The target was a transcription factor zinc-finger domain-containing protein from Streptomyces, possibly just one domain of it.

Target sequence: MAPVWPVCPCCEQMFVQVYRFKDGGEPFLLCTECEAFWWPDAVVGEGTALLLDDVVAERLGVADGRVWTGRTWSDVLEPQE

Starting nanobody, numbered sequentially along the chain: QVQLQESGGGLVQAGGSLRLSCAASGSTDRLIWMGWYRQAPGKEREFVAGINDDGLTSYADSVKGRFTISRDNDTVYLQMNSLKPEDTAVYYCAAVYVGYYPPPVLRRYWGQGTQVTVSS

All structures and binding effects described here were predicted by computation, and none were measured.

## Variant 1: Arg108→Ser

My read on Arg108→Ser was a large predicted loss of affinity. In the binder's CDR3, Arg108 had formed a salt bridge with target Glu26, packed against Pro40 and hydrogen-bonded through its backbone to Asp41. Serine has neither the charge nor the reach for that bridge, and no reliable complex emerged. The starting sequence remained the working design.

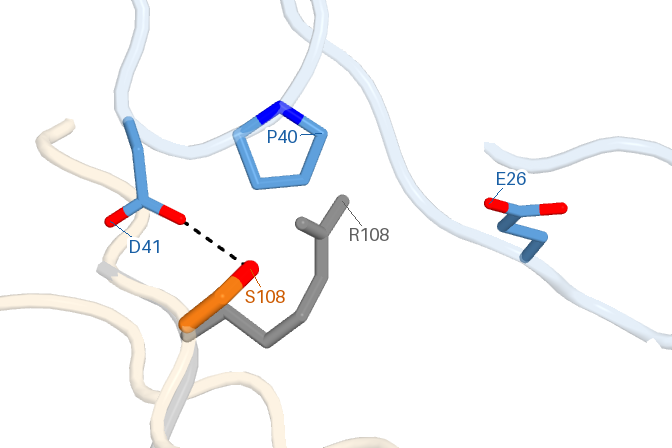
Arg108→Ser near target Glu26, Pro40 and Asp41, with the old side chain gray, the new one orange and target residues blue. Only one of the repeated predictions is pictured each time, with dashes for its possible hydrogen bonds; only those that persist from model to model count as bonds in the text.

## Variant 2: Leu56→His and Val96→Leu

For predicted binding, Leu56→His with Val96→Leu was neutral. In CDR2, histidine lay against target Arg20 as leucine had. In CDR3, Leu96 met the same target residues as valine: Glu26, Pro27 and Pro40. Neither side chain found a new partner, and neither was kept.

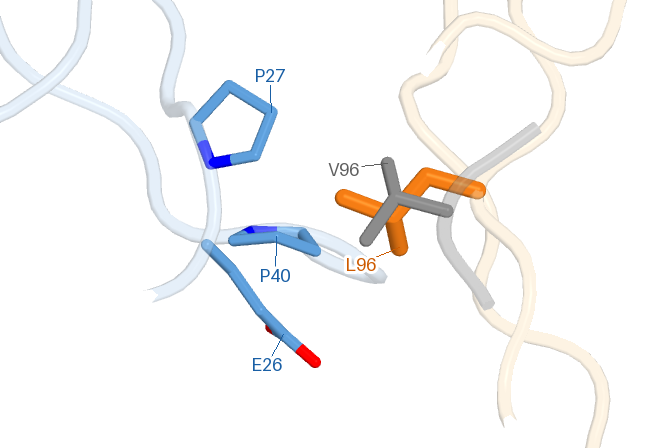
Val96→Leu beside target Glu26, Pro27 and Pro40.

## Variant 3: Val96→Ala and Leu106→Ile

Given Val96→Ala and Leu106→Ile, both in CDR3, the model expected essentially unaltered binding. The smaller Ala96 reached only target Pro27. Ile106 kept target Leu29 and Pro40 but exchanged Trp5, Phe28 and a backbone bond with Asp41 for Val18 and Pro27. The binder shifted, and the new contacts may have offset the lost ones. The working design stayed the same.

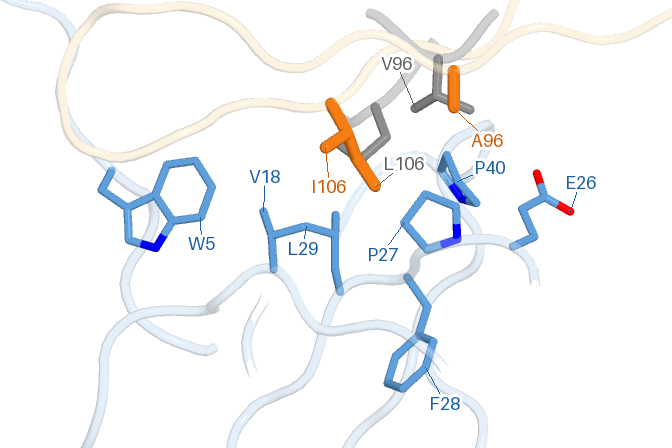
Leu106→Ile and Val96→Ala among target Trp5, Val18, Glu26, Pro27, Phe28, Leu29 and Pro40.

## Variant 4: Arg108→Asn

The Arg108→Asn mutant had greatly diminished predicted binding and was dropped. Asparagine can form hydrogen bonds, but it is short and uncharged, and again the complex could not be modelled with confidence. Polarity alone seemed a poor substitute for the salt bridge to target Glu26.

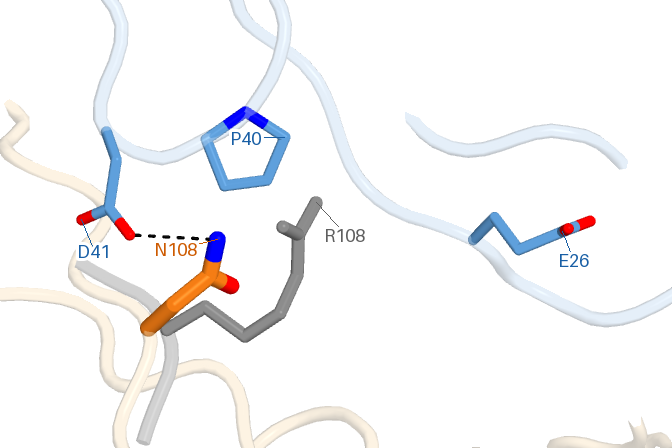
Arg108→Asn near target Glu26, Pro40 and Asp41.

## Variant 5: Leu56→Arg

I read Leu56→Arg as a predicted gain in affinity. Leucine had simply rested on target Arg20. Arginine formed a salt bridge with target Glu78, packed against Lys22 and hydrogen-bonded to its backbone. It also brought a like charge near Arg20, but binder Asp53 now joined Asp54 in pairing with that residue, which probably eased the repulsion. This became the working design.

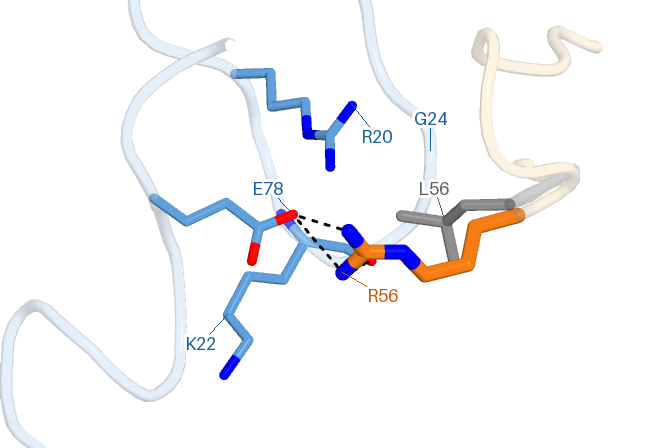
Leu56→Arg near target Arg20, Lys22, Gly24 and Glu78, with the old binder laid onto the new pose.

## Variant 6: Ile51→Ser and Gly99→Ser

For modelled binding, Ile51→Ser with Gly99→Ser made no real difference. Position 51 in CDR2 only grazed target Gly24 with either side chain, while position 99 in CDR3 lost a faint contact with target Trp5. Both lay at the margin of the interface, and neither mutation was retained.

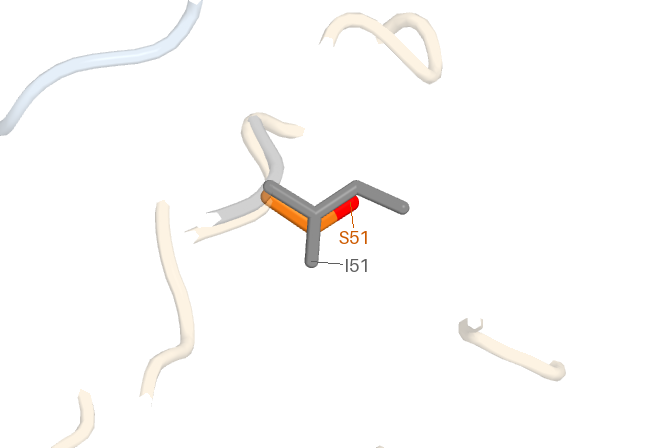
Ile51→Ser, with no target residue close enough to be drawn.

## Variant 7: Ile32→Arg and Asp53→Glu

With Ile32→Arg and Asp53→Glu, expected binding was about the same. In CDR1, Arg32 kept isoleucine's contact with target Gln80 but lost Pro27. In CDR2, Glu53 still hydrogen-bonded to Gln80 but gave up the salt bridge to target Arg20. New packing elsewhere, including binder Val98 on target Pro27, may have compensated. The pair was not adopted.

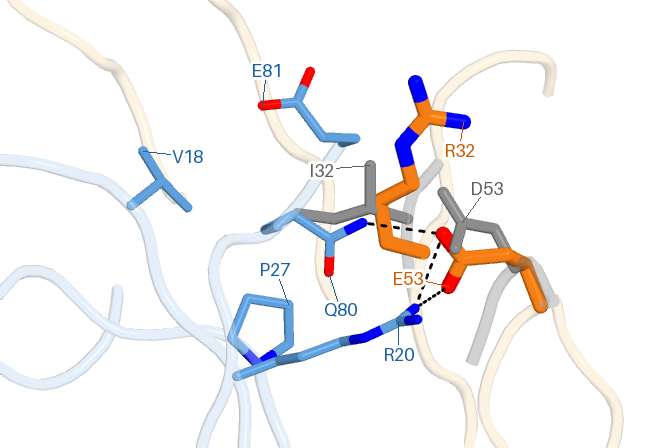
Ile32→Arg and Asp53→Glu near target Val18, Arg20, Pro27, Gln80 and Glu81.

## Variant 8: Leu106→Trp

The Leu106→Trp mutant showed diminished binding in the prediction and was set aside. Tryptophan kept leucine's contacts with target Phe28, Leu29, Pro40 and Asp41, and added Trp5, Pro27 and Trp39. However, binder Trp33 lost its hydrogen bond to target Gly24, and binder Asp53 lost its bridge to Arg20. The bulky ring may have gained local contact at the expense of the wider fit.

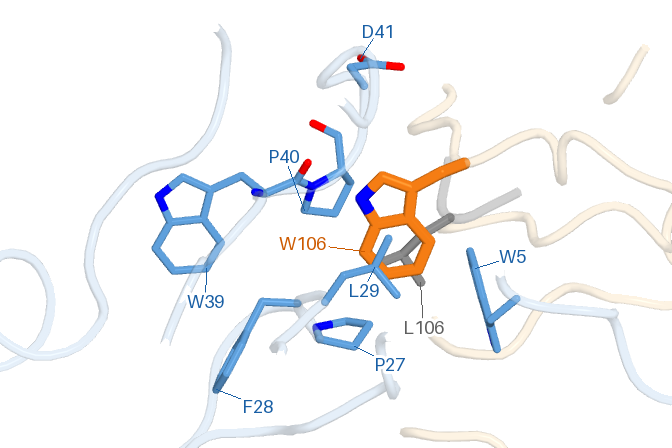
Leu106→Trp among target Trp5, Pro27, Phe28, Leu29, Trp39, Pro40 and Asp41.

## Variant 9: Ile32→Leu and Pro102→Gly

My reading of Ile32→Leu with Pro102→Gly was a predicted rise in affinity. Leu32 packed against target Pro27 and Gln80, just as isoleucine had, and position 102 in CDR3 had no lasting contact before or after. Elsewhere, binder Arg30 gained a hydrogen bond to the target's Glu81 backbone, and binder Leu106 reached Pro27. A better-fitting leucine or a more flexible loop could have been responsible. Both mutations entered the working design.

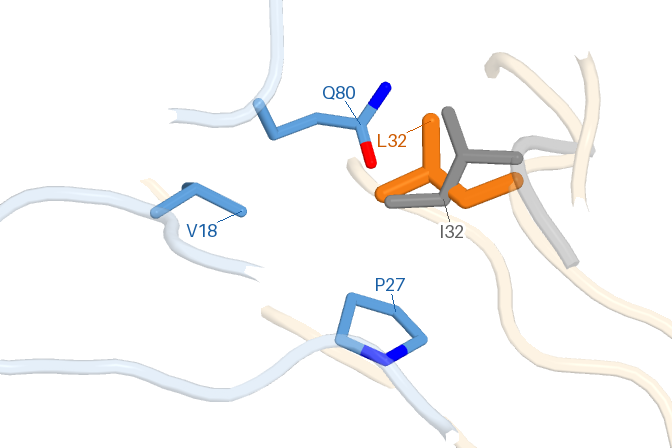
Ile32→Leu beside target Val18, Pro27 and Gln80.

## Variant 10: Pro103→Val

For predicted binding, Pro103→Val was detrimental. This CDR3 proline had packed against target Pro6, whereas valine held no consistent contact. Binder Pro104 picked up target Pro3 and Val4, and Leu106 traded Pro27 for Trp5, suggesting that the proline had also helped shape the loop. Pro103 stayed.

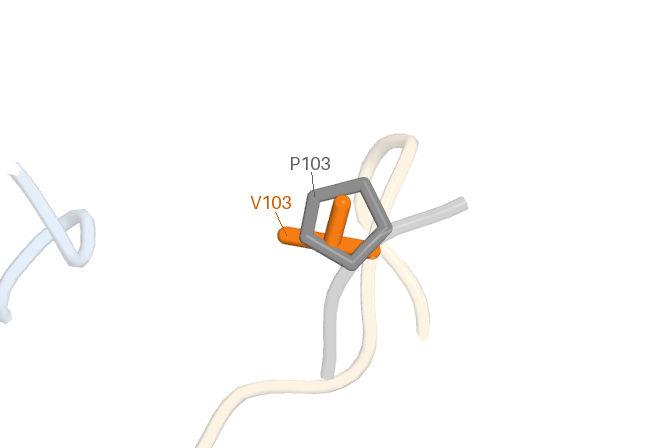
Pro103→Val, with the old binder laid onto the new pose and no target residue close enough to be drawn.

## Variant 11: Leu32→Gln

Given Leu32→Gln, the model expected weaker binding. Glutamine added a hydrogen bond to target Gln80 but lost leucine's packing on Pro27, and binder Arg30 let go of target Glu81. The new polar contact apparently did not repay those losses, so leucine was retained.

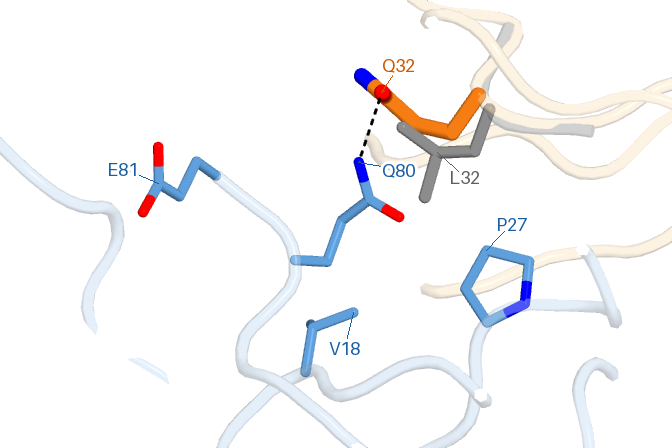
Leu32→Gln near target Val18, Pro27, Gln80 and Glu81.

## Variant 12: Leu32→Arg

The Leu32→Arg mutant had reduced predicted binding. Like glutamine, arginine touched target Gln80 but not Pro27, and the bond from binder Arg30 to target Glu81 disappeared despite new CDR3 contacts. Arginine had been tolerated in variant 7, but there it replaced isoleucine and came with a second mutation. Leu32 remained.

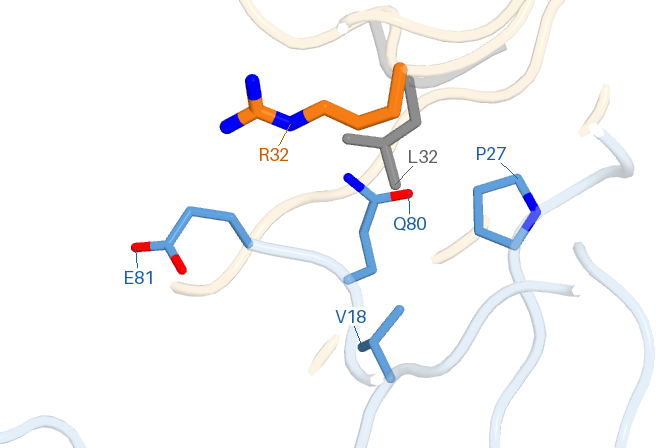
Leu32→Arg near target Val18, Pro27, Gln80 and Glu81.

## Variant 13: Val98→Ala

I read Val98→Ala as a predicted loss of affinity. In CDR3, valine had only brushed target Val18, and alanine only brushed Trp5, so the local contacts did not explain the result. Farther away, binder Arg56 lost its hold on target Lys22, hinting at an indirect effect. Val98 was kept.

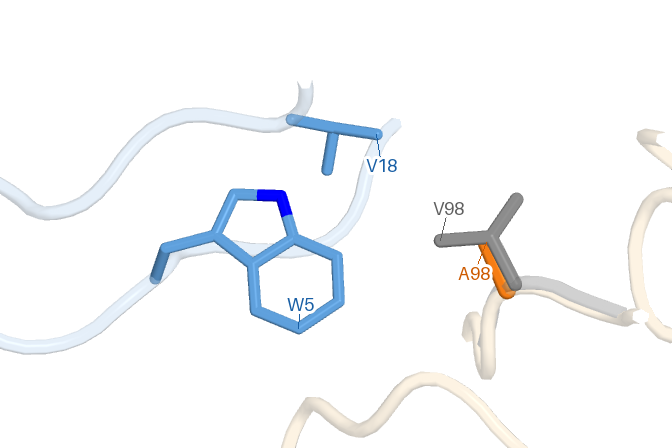
Val98→Ala near target Trp5 and Val18.

## Variant 14: Tyr100→Val and Arg108→Asn

For computed binding, Tyr100→Val with Arg108→Asn was unfavorable. In CDR3, Val100 lost tyrosine's packing on target Pro3. Asn108 kept the backbone bond to target Asp41 but lost the Glu26 salt bridge and the Pro40 contact. Variant 4 made position 108 a likely contributor, although the two effects could not be separated here. Neither mutation was carried forward.

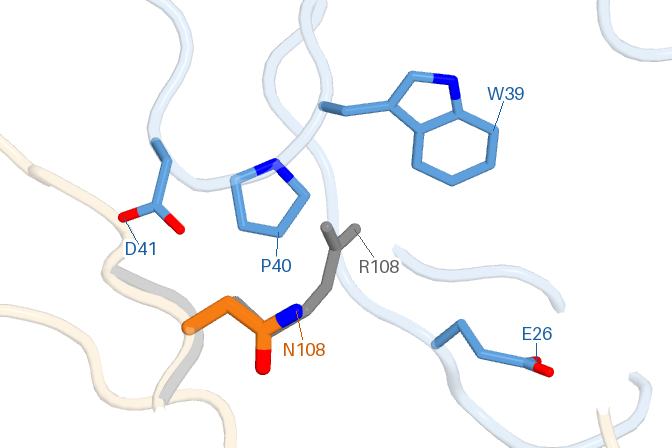
Arg108→Asn near target Glu26, Trp39, Pro40 and Asp41.

## Variant 15: Ser58→Asp and Pro104→Val

Given Ser58→Asp and Pro104→Val, the model expected improved binding. In CDR2, Asp58 kept serine's packing on target Gly24 and added a salt bridge to Arg59, though it sat near the like-charged Asp23.

In CDR3, Pro104 had packed on target Trp5, Val18 and Leu29. Val104 instead lay against Pro3 and Trp5 and formed a backbone hydrogen bond with Val4, while binder Gly102 bonded to the backbones of target Ala2 and Val4. Unlike proline, valine has a backbone NH, which may have helped the loop pair with the target's N-terminus. Either mutation could have driven the gain, and both joined the working design.

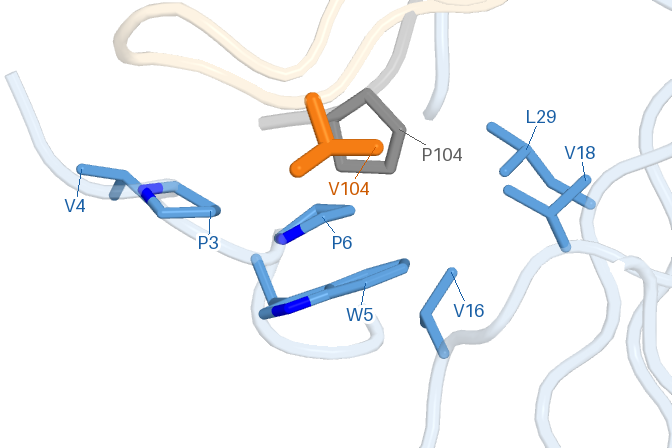
Pro104→Val among target Pro3, Val4, Trp5, Pro6, Val16, Val18 and Leu29.

## Variant 16: Arg108→Asn

In this new background, the Arg108→Asn mutant had sharply diminished predicted binding. Arginine had still been bridging to target Glu26 and packing on Pro40, and without it no dependable pose was found. The contacts gained elsewhere apparently could not replace it, and Arg108 stayed.

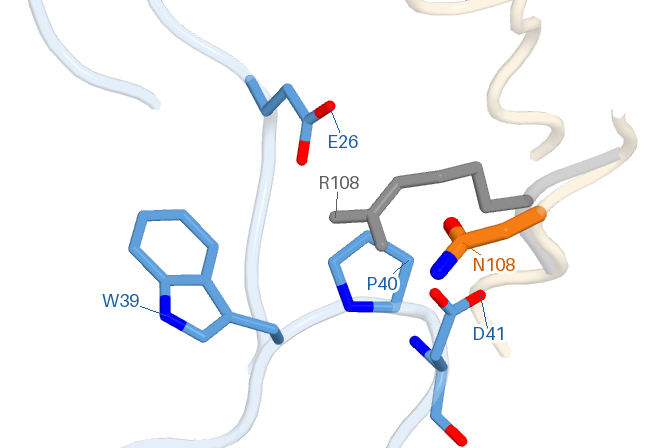
Arg108→Asn near target Glu26, Trp39, Pro40 and Asp41, with the variant laid onto the earlier design's pose.

## Variant 17: Arg30→Gly and Asn52→Asp

My read on Arg30→Gly with Asn52→Asp was a predicted drop in affinity. In CDR1, glycine lost arginine's hydrogen bond to the target's Glu81 backbone. In CDR2, Asp52 turned a glancing contact with target Arg20 into a salt bridge, but binder Asp53 and Asp54 already served that residue. The extra acid may have added too little to offset the loss. The pair was not kept.

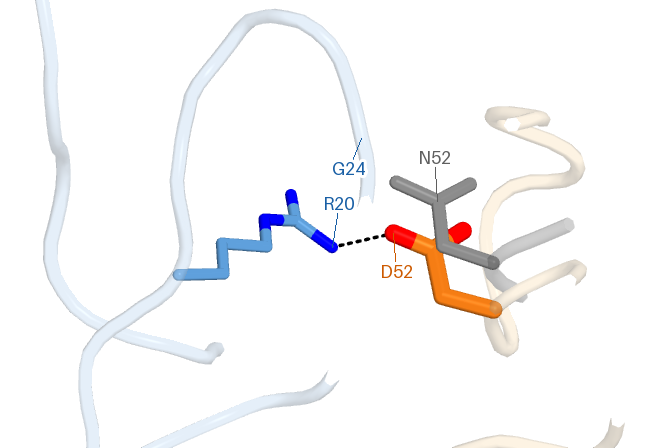
Asn52→Asp near target Arg20 and Gly24.

## The final design

Variant 15 was the best overall, carrying Ile32→Leu, Leu56→Arg, Ser58→Asp, Pro102→Gly and Pro104→Val. Its predicted binding was far better than that of the start, and its interface was modelled with moderate confidence.

Final sequence: QVQLQESGGGLVQAGGSLRLSCAASGSTDRLLWMGWYRQAPGKEREFVAGINDDGRTDYADSVKGRFTISRDNDTVYLQMNSLKPEDTAVYYCAAVYVGYYGPVVLRRYWGQGTQVTVSS

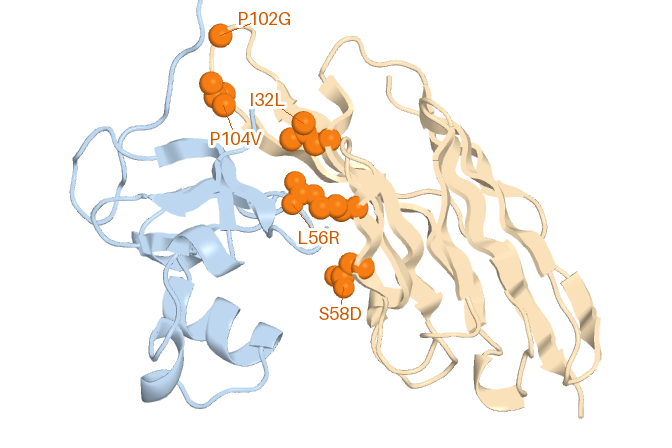
The whole final complex, with the target pale blue, the binder pale orange and the side chains that differ from the start as orange spheres.

## What the predictions favored

Above all, the predictions favored a long, positive side chain at binder position 108, facing target Glu26 and Pro40. Around it, they favored moderate-sized nonpolar residues: Leu32 and Val96 on target Pro27, and Leu106 on the patch from Val18 to Pro40 that includes Pro27, Phe28 and Leu29. Binder Trp33 and framework Tyr37 also held the target's Gly24–Pro27 stretch, though neither was varied.

In CDR2, the favored design matched the target's mixed charges, with binder Asp53 and Asp54 facing Arg20, Arg56 facing Glu78, and Asp58 facing Arg59. In CDR3, it placed binder Gly102 and Val104 where their backbones could pair with the target's N-terminus, while retaining Val98 and Pro103.

The predictions argued against short, neutral residues at binder position 108, tryptophan at 106, glutamine or arginine in place of Leu32, alanine at 98 and valine at 103. Extra contacts at one position did not ensure better predicted binding when others were lost across the interface.